Target, small ribosomal subunit protein bS6 from Bacillota: MAKITGKYEVLYIVNPTLGEESIAALVEKFKAMVEAEGTLLSIDEWGKRRLAYEINDLNEGYYVLMDMECKPEFPAELERVMKITEGVMRCLTTAVEA

Starting nanobody, numbered sequentially along its chain: EVQLVESGGGLVQPGGSLRLSCAASGFTEPVAHDSWVRQAPGKGLEWIGRISLKGTLHYNPSLKSLVTISRDNSKNTLYLQMNSLRAEDTATYYCAKTVVVISPLGDLSLEYYWGQGTTVTVSS

In silico complex, binder last:
């Protein structure tokens, strides 16, 4: 049985008004999900950034970028969880196979 | 208007070194990655490497020993240092930016911007 994995990049934006502790908890939640299902290659917390267009009357967002290696099915599940998680404004997954 | 301008190309002898620059202007959205790509005459595009917003580097394994990517955020400039150049490194070198865009409707997407390239010729 061959295990097929790919490299993926997930960008998500967190509501910056949640406060540091709540933002950190969300970041750790998604880190743990990636580590449970694959390998977290890197995580870059870009921090609070101004949005070009408002989302839900907010003009800033807390940006996080994760690089991961996992089965192809996992990025969709992670995105599904992110989309139903309170405080996550947006998320986007991209395959990073060369 | 956004603009990427590569410079520093030219003729260099085998074994030589060259540093390419990519000056960026007009970008107002967050940049996920800055990248270098090359295209040798008659060949396809070859990815060289990238540097993330926080400085995380990824290189094409076949080129890792030859190149170093760096960035000076105060000058909004990306660099590619190339050493021990060979004739096969003759190519047009492009910089690219992967930009995170939020649309007026709130949709999140990635947009890719490319420079016009700078030509490096490695010849005796």
């Amino acid at each position: 049985m061959a295990k097929i994995t790919g490299k993926y990049e997930v960008l998500y934006i967190v509501n910056p008004t949640l406060g540091e502790e709540s933002i950190a908890a969300l970041v750790e939640k998604f880190k743990a999900m990636v580590e449970a299902e694959g390998t977290l290659l890197s995580i870059d917390e870009w921090g609070k950034r101004r949005l070009a267009y408002e989302i839900n009357d907010l003009n800033e967002g807390y940006y996080v970028l994760m690089d991961m290696e996992c089965k192809p099915e996992f990025p969709a599940e992670l995105e599904r969880v992110m989309k139903i998680t309170e405080g996550v404004m947006r998320c986007l997954t991209t395959a990073v196979e060369a | 208007e956004v603009q990427l301008v590569e410079s520093g190309g030219g003729l260099v002898q085998p074994g030589g070194s060259l540093r390419l620059s990519c000056a960026a202007s007009g970008f107002t959205e967050p940049v996920a990655h800055d990248s270098w790509v090359r295209q040798a005459p008659g060949k396809g595009l070859e990815w060289i490497g990238r540097i993330s917003l926080k400085g995380t580097l990824h290189y094409n394994p076949s080129l890792k020993s030859l190149v170093t990517i760096s960035r000076d955020n105060s000058k909004n400039t990306l660099y590619l240092q190339m050493n021990s150049l060979r004739a096969e490194d003759t190519a047009t070198y492009y910089c690219a930016k992967t930009v995170v865009v939020i649309s007026p409707l709130g949709d999140l997407s990635l947009e890719y911007y490319w420079g016009q390239g700078t030509t490096v010729t490695v010849s005796s």

All structures and outcomes here are computed predictions, and none has been measured in a laboratory.

## Step 1: CDR3 position 107

With D107→E, predicted binding is about the same as for the starting nanobody. Neither aspartate nor the longer glutamate makes a lasting contact with the target, and the charge is unchanged. The starting nanobody remains the parent sequence, the one on which the next variant is built.

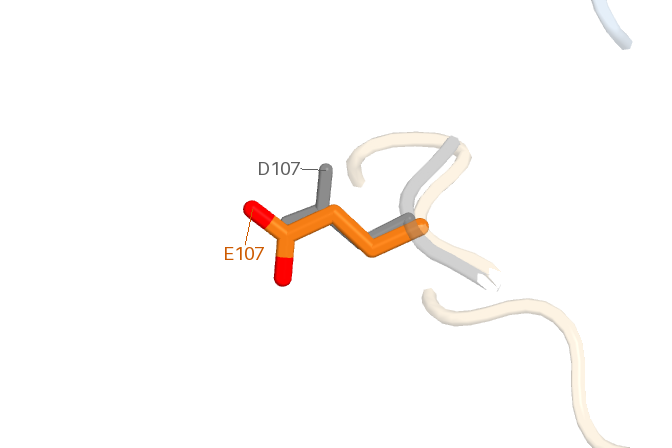
D107→E, with no target residue near enough to draw; close-ups show the old side chain in gray, the new one in orange and target residues in blue. Here and below, any dashes link polar atoms that lie close in one sampled model; some don't hold up in repeat predictions, and the text doesn't count them.

## Step 2: Positions 53, 54 and 107

L53→E/K54→G/D107→E makes predicted binding stronger and becomes the parent sequence. In CDR2, E53 still rests against target W46, as leucine does, and adds a salt bridge to target R49. Glycine at 54 gives up the lysine's packing against target D44 and W46 and its hydrogen bond to the backbone of target E45.

Since D107→E is neutral alone and still makes no contact, the gain probably comes from CDR2. The new salt bridge and the removal of lysine cannot be told apart as causes.

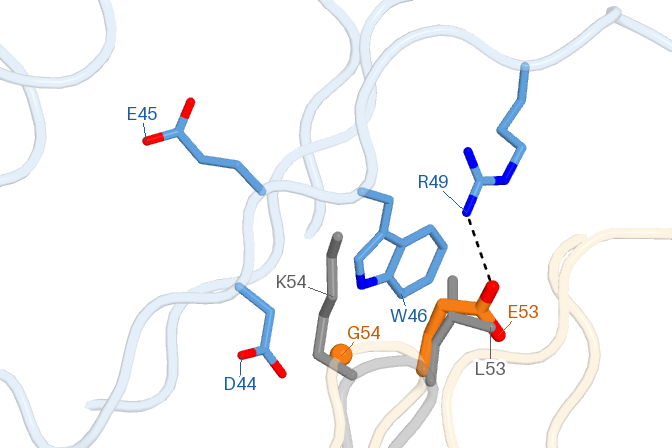
K54→G and L53→E with target D44, E45, W46 and R49.

## Step 3: CDR2 position 54

Predicted binding is much stronger with G54→L, which is carried forward. Where glycine only grazes target D44 and W46, leucine packs against both. A nonpolar side chain covering part of the tryptophan's broad ring is a plausible source of the gain. Elsewhere, binder R50 picks up a contact with target V96, and binder I102 loses one with target L51.

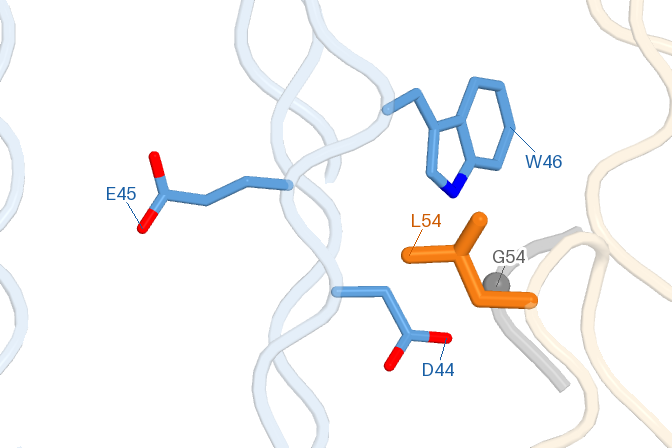
G54→L beside target D44, E45 and W46.

## Step 4: Positions 56, 58 and 100

T56→S/H58→L/V100→A gives weaker predicted binding, so the parent sequence stays. In CDR2, serine keeps the threonine's hydrogen bond to target D44. H58 hydrogen-bonds to target S42 and lies against D67, whereas L58 here only brushes target K7, L41 and D67. In CDR3, alanine hardly reaches target L11 and W46, both of which V100 packs against.

Binder R50 gains a hydrogen bond to target S42, and framework W47 replaces it against target V96. Looser packing at 58 or 100 could explain the loss, but neither is isolated.

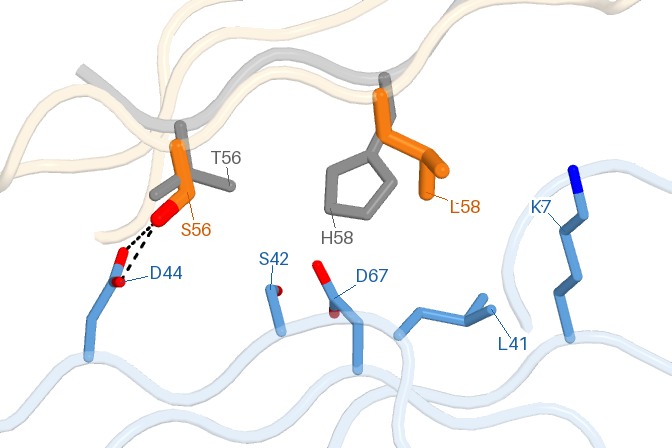
H58→L and T56→S with target K7, L41, S42, D44 and D67.

## Step 5: Substitutions in all three CDRs

For P30→I/E53→L/H58→L/Y112→R, predicted binding is stronger, and all four substitutions enter the parent sequence. I30 in CDR1 takes over the proline's contact with target W46. L53 also stays on that ring but gives up the salt bridge to target R49. L58 lacks the histidine's hydrogen bond, yet this time settles against target L41, S42 and D67. In CDR3, Y112 skims target T94, while R112 has no stable partner.

Binder R50 now hydrogen-bonds to target S42 and loses its contacts with target E9 and V96, and binder L110 leaves target T94. No single substitution can take the credit, but the result shows that the salt bridge to target R49 is dispensable in this combination.

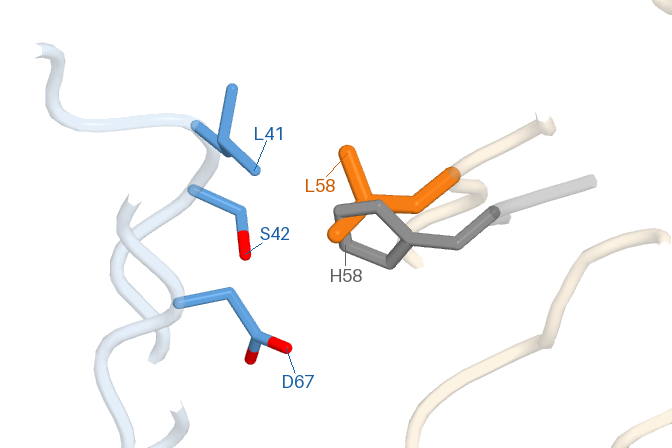
H58→L with target L41, S42 and D67.

## Step 6: Positions 50, 109 and 110

R50→N/S109→F/L110→T leaves predicted binding much weaker and is set aside. In CDR2, the short, neutral asparagine loses the arginine's salt bridge to target D67 and hydrogen bond to S42, and only grazes target V96. In CDR3, threonine replaces the leucine's packing against target L92 with faint contacts to L92 and T94. Position 109 is marginal with either residue. Lost charge pairing and lost nonpolar contact may both contribute.

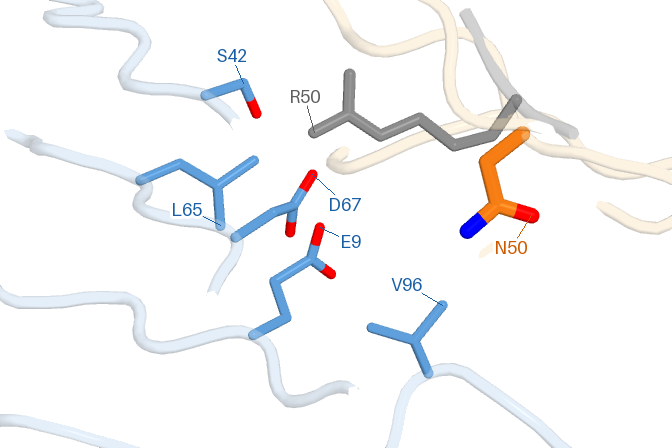
R50→N among target E9, S42, L65, D67 and V96.

## Step 7: Positions 53, 101 and 110

Much weaker predicted binding follows L53→N/V101→P/L110→Y, and the parent sequence is retained. N53 stays against target W46 and adds a hydrogen bond to R49. Y110 reaches beyond target L92 to L11, T94 and E9, hydrogen-bonding to the last. Binder W47 and R112 both gain contact with target E97, while binder I102 loses target I55.

These mostly added contacts do not explain the result. Position 101 has no stable target contact before or after, but proline restricts the backbone and might reshape CDR3.

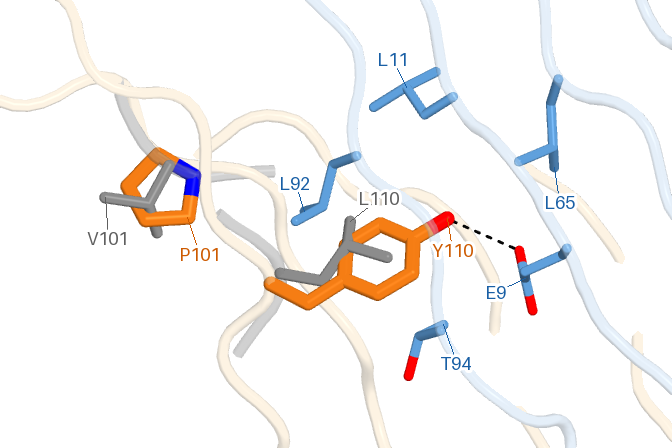
L110→Y and V101→P with target E9, L11, L65, L92 and T94.

## Step 8: CDR1 position 33

H33→E alone makes predicted binding much weaker and is not kept. Histidine lies against target E9 and hydrogen-bonds to it. Glutamate instead places a negative charge close to target E9 and D67. Repulsion from this acidic patch, together with the missing hydrogen bond, is the likely cause.

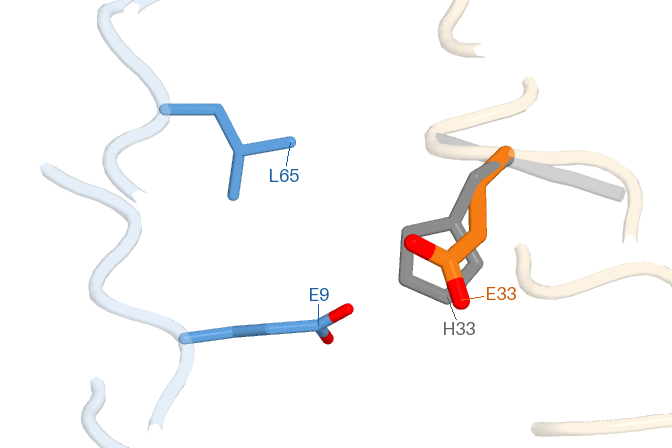
H33→E near target E9 and L65.

## Step 9: CDR2 positions 50, 53 and 54

Predicted binding is far weaker for R50→Q/L53→V/L54→Y, which is dropped. The variant cannot be placed reliably on the target, so its contacts are unknown. In the parent sequence, R50 bonds to target S42 and D67, and both leucines cover target W46. Glutamine removes the positive charge, while valine and tyrosine change the shape presented to the ring. Any of these could be responsible.

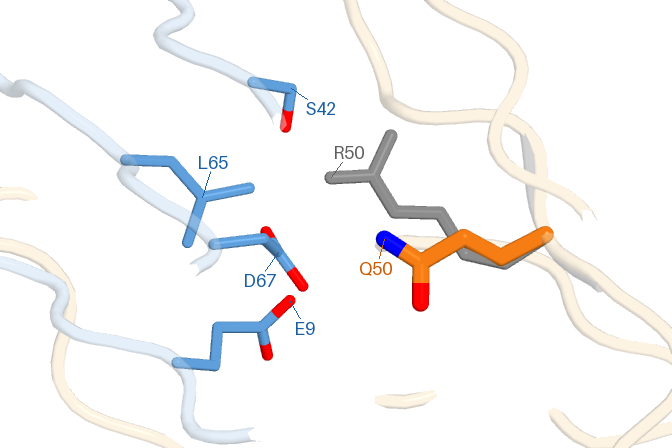
R50→Q with target E9, S42, L65 and D67, the variant overlaid on the parent sequence's pose.

## Step 10: Positions 54, 59, 106 and 110

L54→H/Y59→R/G106→Y/L110→Y results in much weaker predicted binding, and the parent sequence stands. No dependable binding geometry emerges. In the parent sequence, L54 packs against target D44 and W46, Y59 skims target K7, the backbone of G106 hydrogen-bonds to target R90, and L110 meets target L92. A more polar residue at 54 or a bulky one in place of the CDR3 glycine might disturb this arrangement, but the effects cannot be separated.

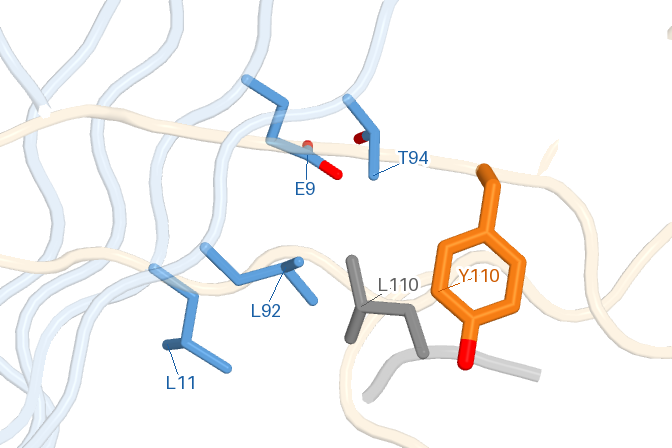
L110→Y with target E9, L11, L92 and T94, the variant superimposed on the parent sequence's pose.

## Step 11: CDR1 position 32

With A32→P, predicted binding is much weaker, so alanine stays. A32 sits against target W46, and the proline variant has no trustworthy placement to compare with it. Proline removes the backbone NH and limits the angles the chain can adopt, so it may distort CDR1 or crowd the tryptophan.

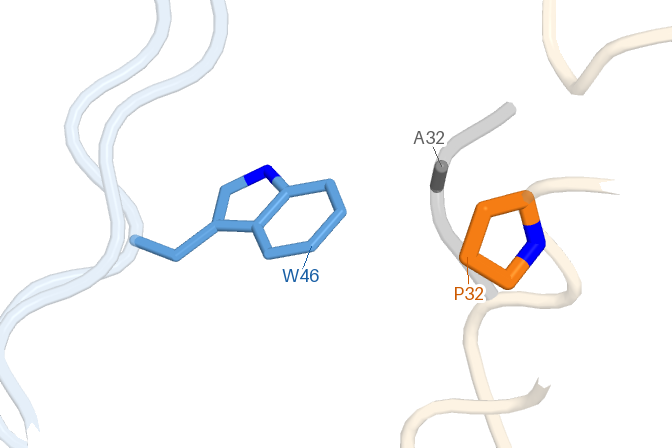
A32→P next to target W46.

## Step 12: An aromatic ring at 54

L54→F makes predicted binding much weaker, and leucine is retained. Phenylalanine still packs against target W46 but loses the contact with target D44. Binder R50 regains its salt bridge to target E9, which does not make up the difference. Taken with step 3, this suggests that position 54 depends on shape as well as hydrophobicity: leucine fits against both target residues in a way that the larger, flat ring does not.

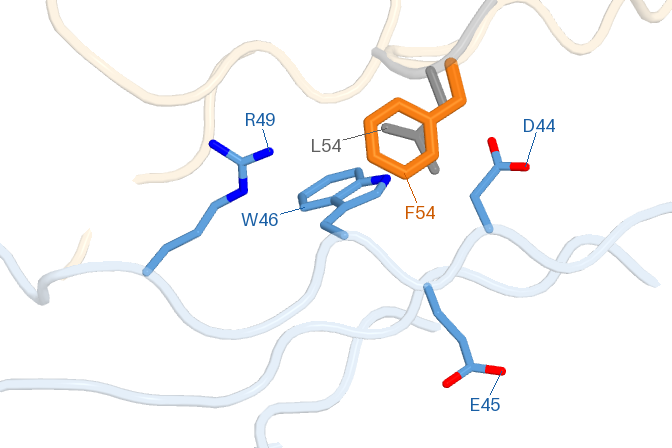
L54→F with target D44, E45, W46 and R49.

## Step 13: Positions 54, 56, 100 and 111

The combination L54→R/T56→S/V100→A/E111→M has far weaker predicted binding and is discarded. Its position on the target is too uncertain for contacts to be read. It alters both L54 and V100, which pack against target W46 in the parent sequence, so damage around that ring is a reasonable guess. Serine at 56 can keep the hydrogen bond to target D44, as step 4 shows, and E111 has no stable target contact to lose.

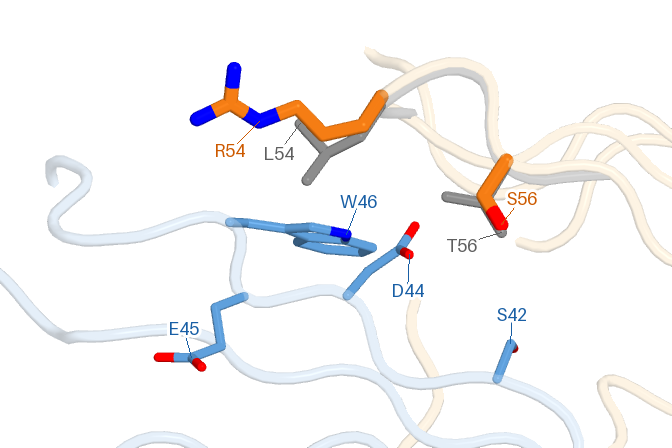
L54→R and T56→S with target S42, D44, E45 and W46, the variant overlaid on the parent sequence's pose.

## Step 14: CDR2 positions 54, 57 and 58

Predicted binding becomes much weaker with L54→V/L57→I/L58→Q, leaving the parent sequence in place. Valine still contacts target D44 and W46, and position 57 engages the target with neither residue. Q58 only brushes target S42 and D67, where leucine packs against both and against L41. Binder R50 regains its salt bridge to target E9. The loss at 58 is the most visible, though the shorter valine may also fit less well.

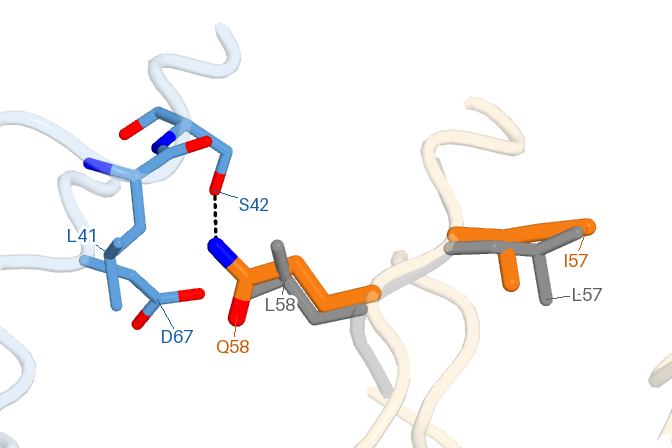
L58→Q and L57→I with target L41, S42 and D67.

## Step 15: CDR3 position 103

S103→I gives much weaker predicted binding and is not carried forward. Serine and isoleucine both make only glancing contact with target Y53, so their own contacts explain little. The neighbouring binder I102, however, loses its packing against target I55. A bulkier, β-branched residue at 103 may shift the loop.

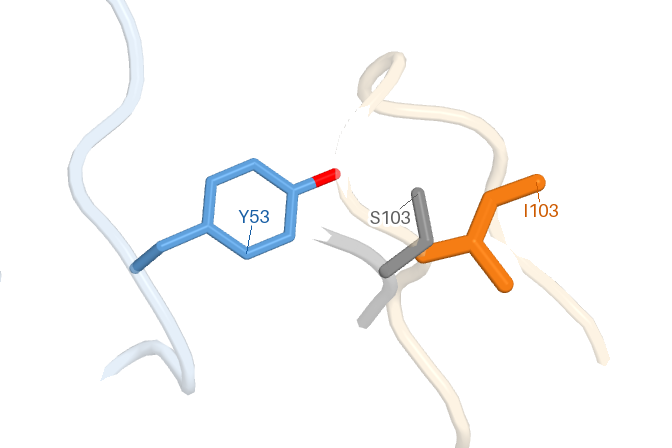
S103→I beside target Y53.

## Step 16: CDR2 position 59

After Y59→M, predicted binding is essentially unchanged, and the parent sequence keeps its tyrosine. Y59 only grazes target K7, and methionine makes no persistent contact. That light touch appears to contribute little.

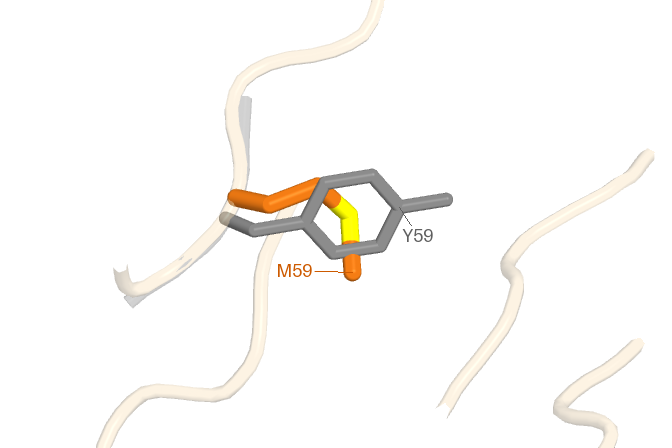
Y59→M, with no target residue close enough to be shown.

## Step 17: Positions 33, 53 and 56

H33→Y/L53→M/T56→R makes predicted binding much weaker and is set aside. Y33 preserves the histidine's hydrogen bond and packing with target E9, and M53 contacts target R49 as well as W46. R56 replaces the threonine's hydrogen bond to target D44 with a salt bridge, packs against target S42 and D44, and hydrogen-bonds to the backbone of target I43. Binder R50 loses its hydrogen bond to target S42.

The contacts do not account for so large a drop. The bigger side chains may be hard to accommodate, even with suitable partners nearby.

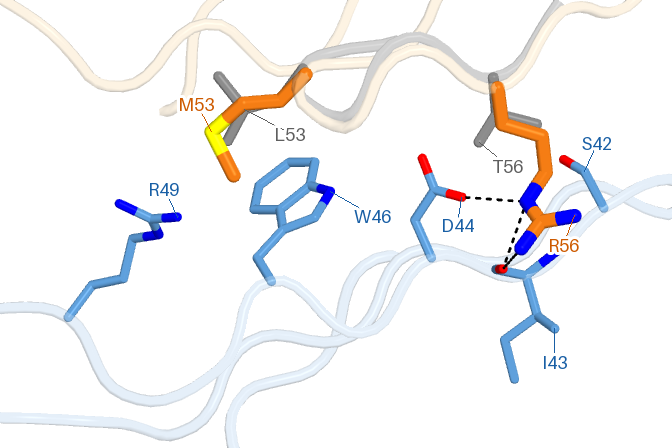
T56→R and L53→M with target S42, I43, D44, W46 and R49.

## Step 18: CDR3 position 110

Predicted binding holds about level with L110→F, so the parent sequence is unchanged. Phenylalanine keeps the contact with target L92 and extends to L11 and T94, while binder R50 regains its salt bridge to target E9. This site seems to have room for a larger nonpolar residue without rewarding it.

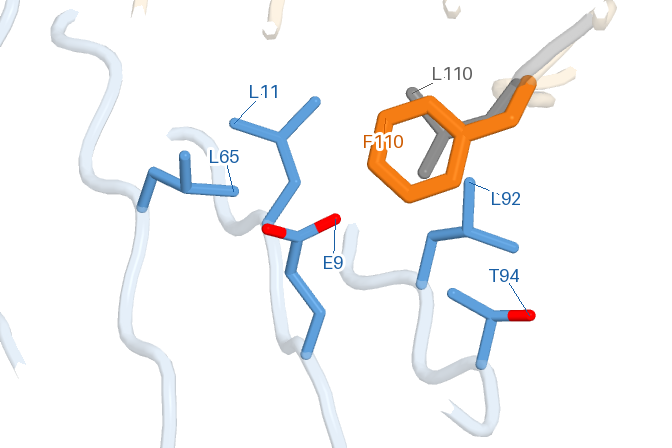
L110→F with target E9, L11, L65, L92 and T94.

## Step 19: Positions 52, 100, 102 and 103

For S52→G/V100→E/I102→V/S103→R, predicted binding is much weaker, and the variant is not kept. No reliable complex is predicted. Glycine removes the hydroxyl at 52, a position that hydrogen-bonds to target D44. Glutamate puts a charge where V100 meets target L11 and W46, and valine shortens the side chain at 102 that reaches target Y53 and I55. Position 103 is already sensitive in step 15. Each is a plausible cause, and none is isolated.

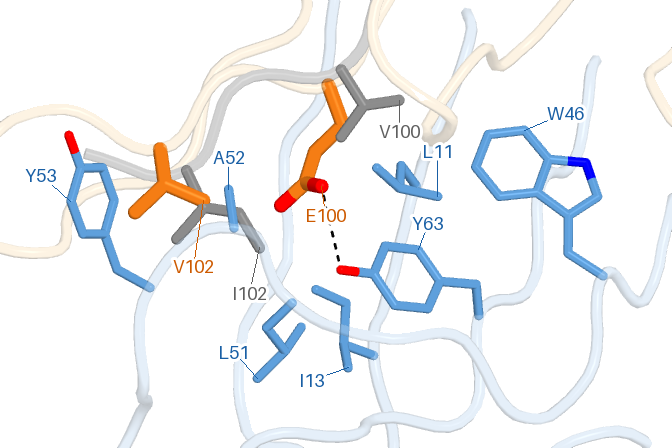
I102→V and V100→E with target L11, I13, W46, L51, A52, Y53 and Y63.

## The best-ranked design and what the target favors

The sequence from step 5 ranks highest, with much stronger predicted binding than the starting nanobody and a confidently modelled interface. It differs from the start by P30→I/K54→L/H58→L/D107→E/Y112→R.

Final sequence: EVQLVESGGGLVQPGGSLRLSCAASGFTEIVAHDSWVRQAPGKGLEWIGRISLLGTLLYNPSLKSLVTISRDNSKNTLYLQMNSLRAEDTATYYCAKTVVVISPLGELSLERYWGQGTTVTVSS

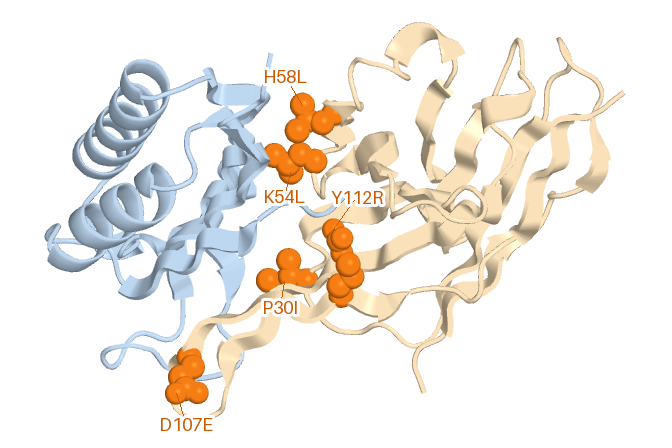
The whole final complex, with the target in pale blue, the binder in pale orange and the side chains that differ from the start as orange spheres.

The predictions favor nonpolar side chains of small to medium size around target W46, supplied by binder I30, A32, L53, L54 and V100. The evidence is clearest at 54, where leucine contacts both target D44 and W46 and does far better than either glycine or phenylalanine.

The target's acidic residues favor hydrogen-bond donors and a suitably placed positive charge. Binder H33 meets target E9, binder R50 meets target D67 and S42, and binder S52 and T56 meet target D44. Alongside them, binder L58 covers target L41, S42 and D67, while framework L45 and W47 rest against the target's C-terminal end.

In CDR3, the modelled interface is largely hydrophobic. Binder I102 and P104 lie against target Y53, with I102 also reaching target I55. Binder L108 sits among target L11, I13, R90, C91 and L92, and the backbone of binder G106 hydrogen-bonds to target R90. Position 110 accepts leucine or phenylalanine against target L92. The peripheral binder positions 59 and 107 also tolerate the single substitutions tried.

The predictions argue most directly against an acidic residue at binder position 33, proline at 32, an aromatic ring at 54 and isoleucine at 103. Combined substitutions suggest, less firmly, keeping R50 and V100 and avoiding proline at 101. Added hydrogen bonds and salt bridges are a poor guide on their own, since several variants gain them and still have much weaker predicted binding.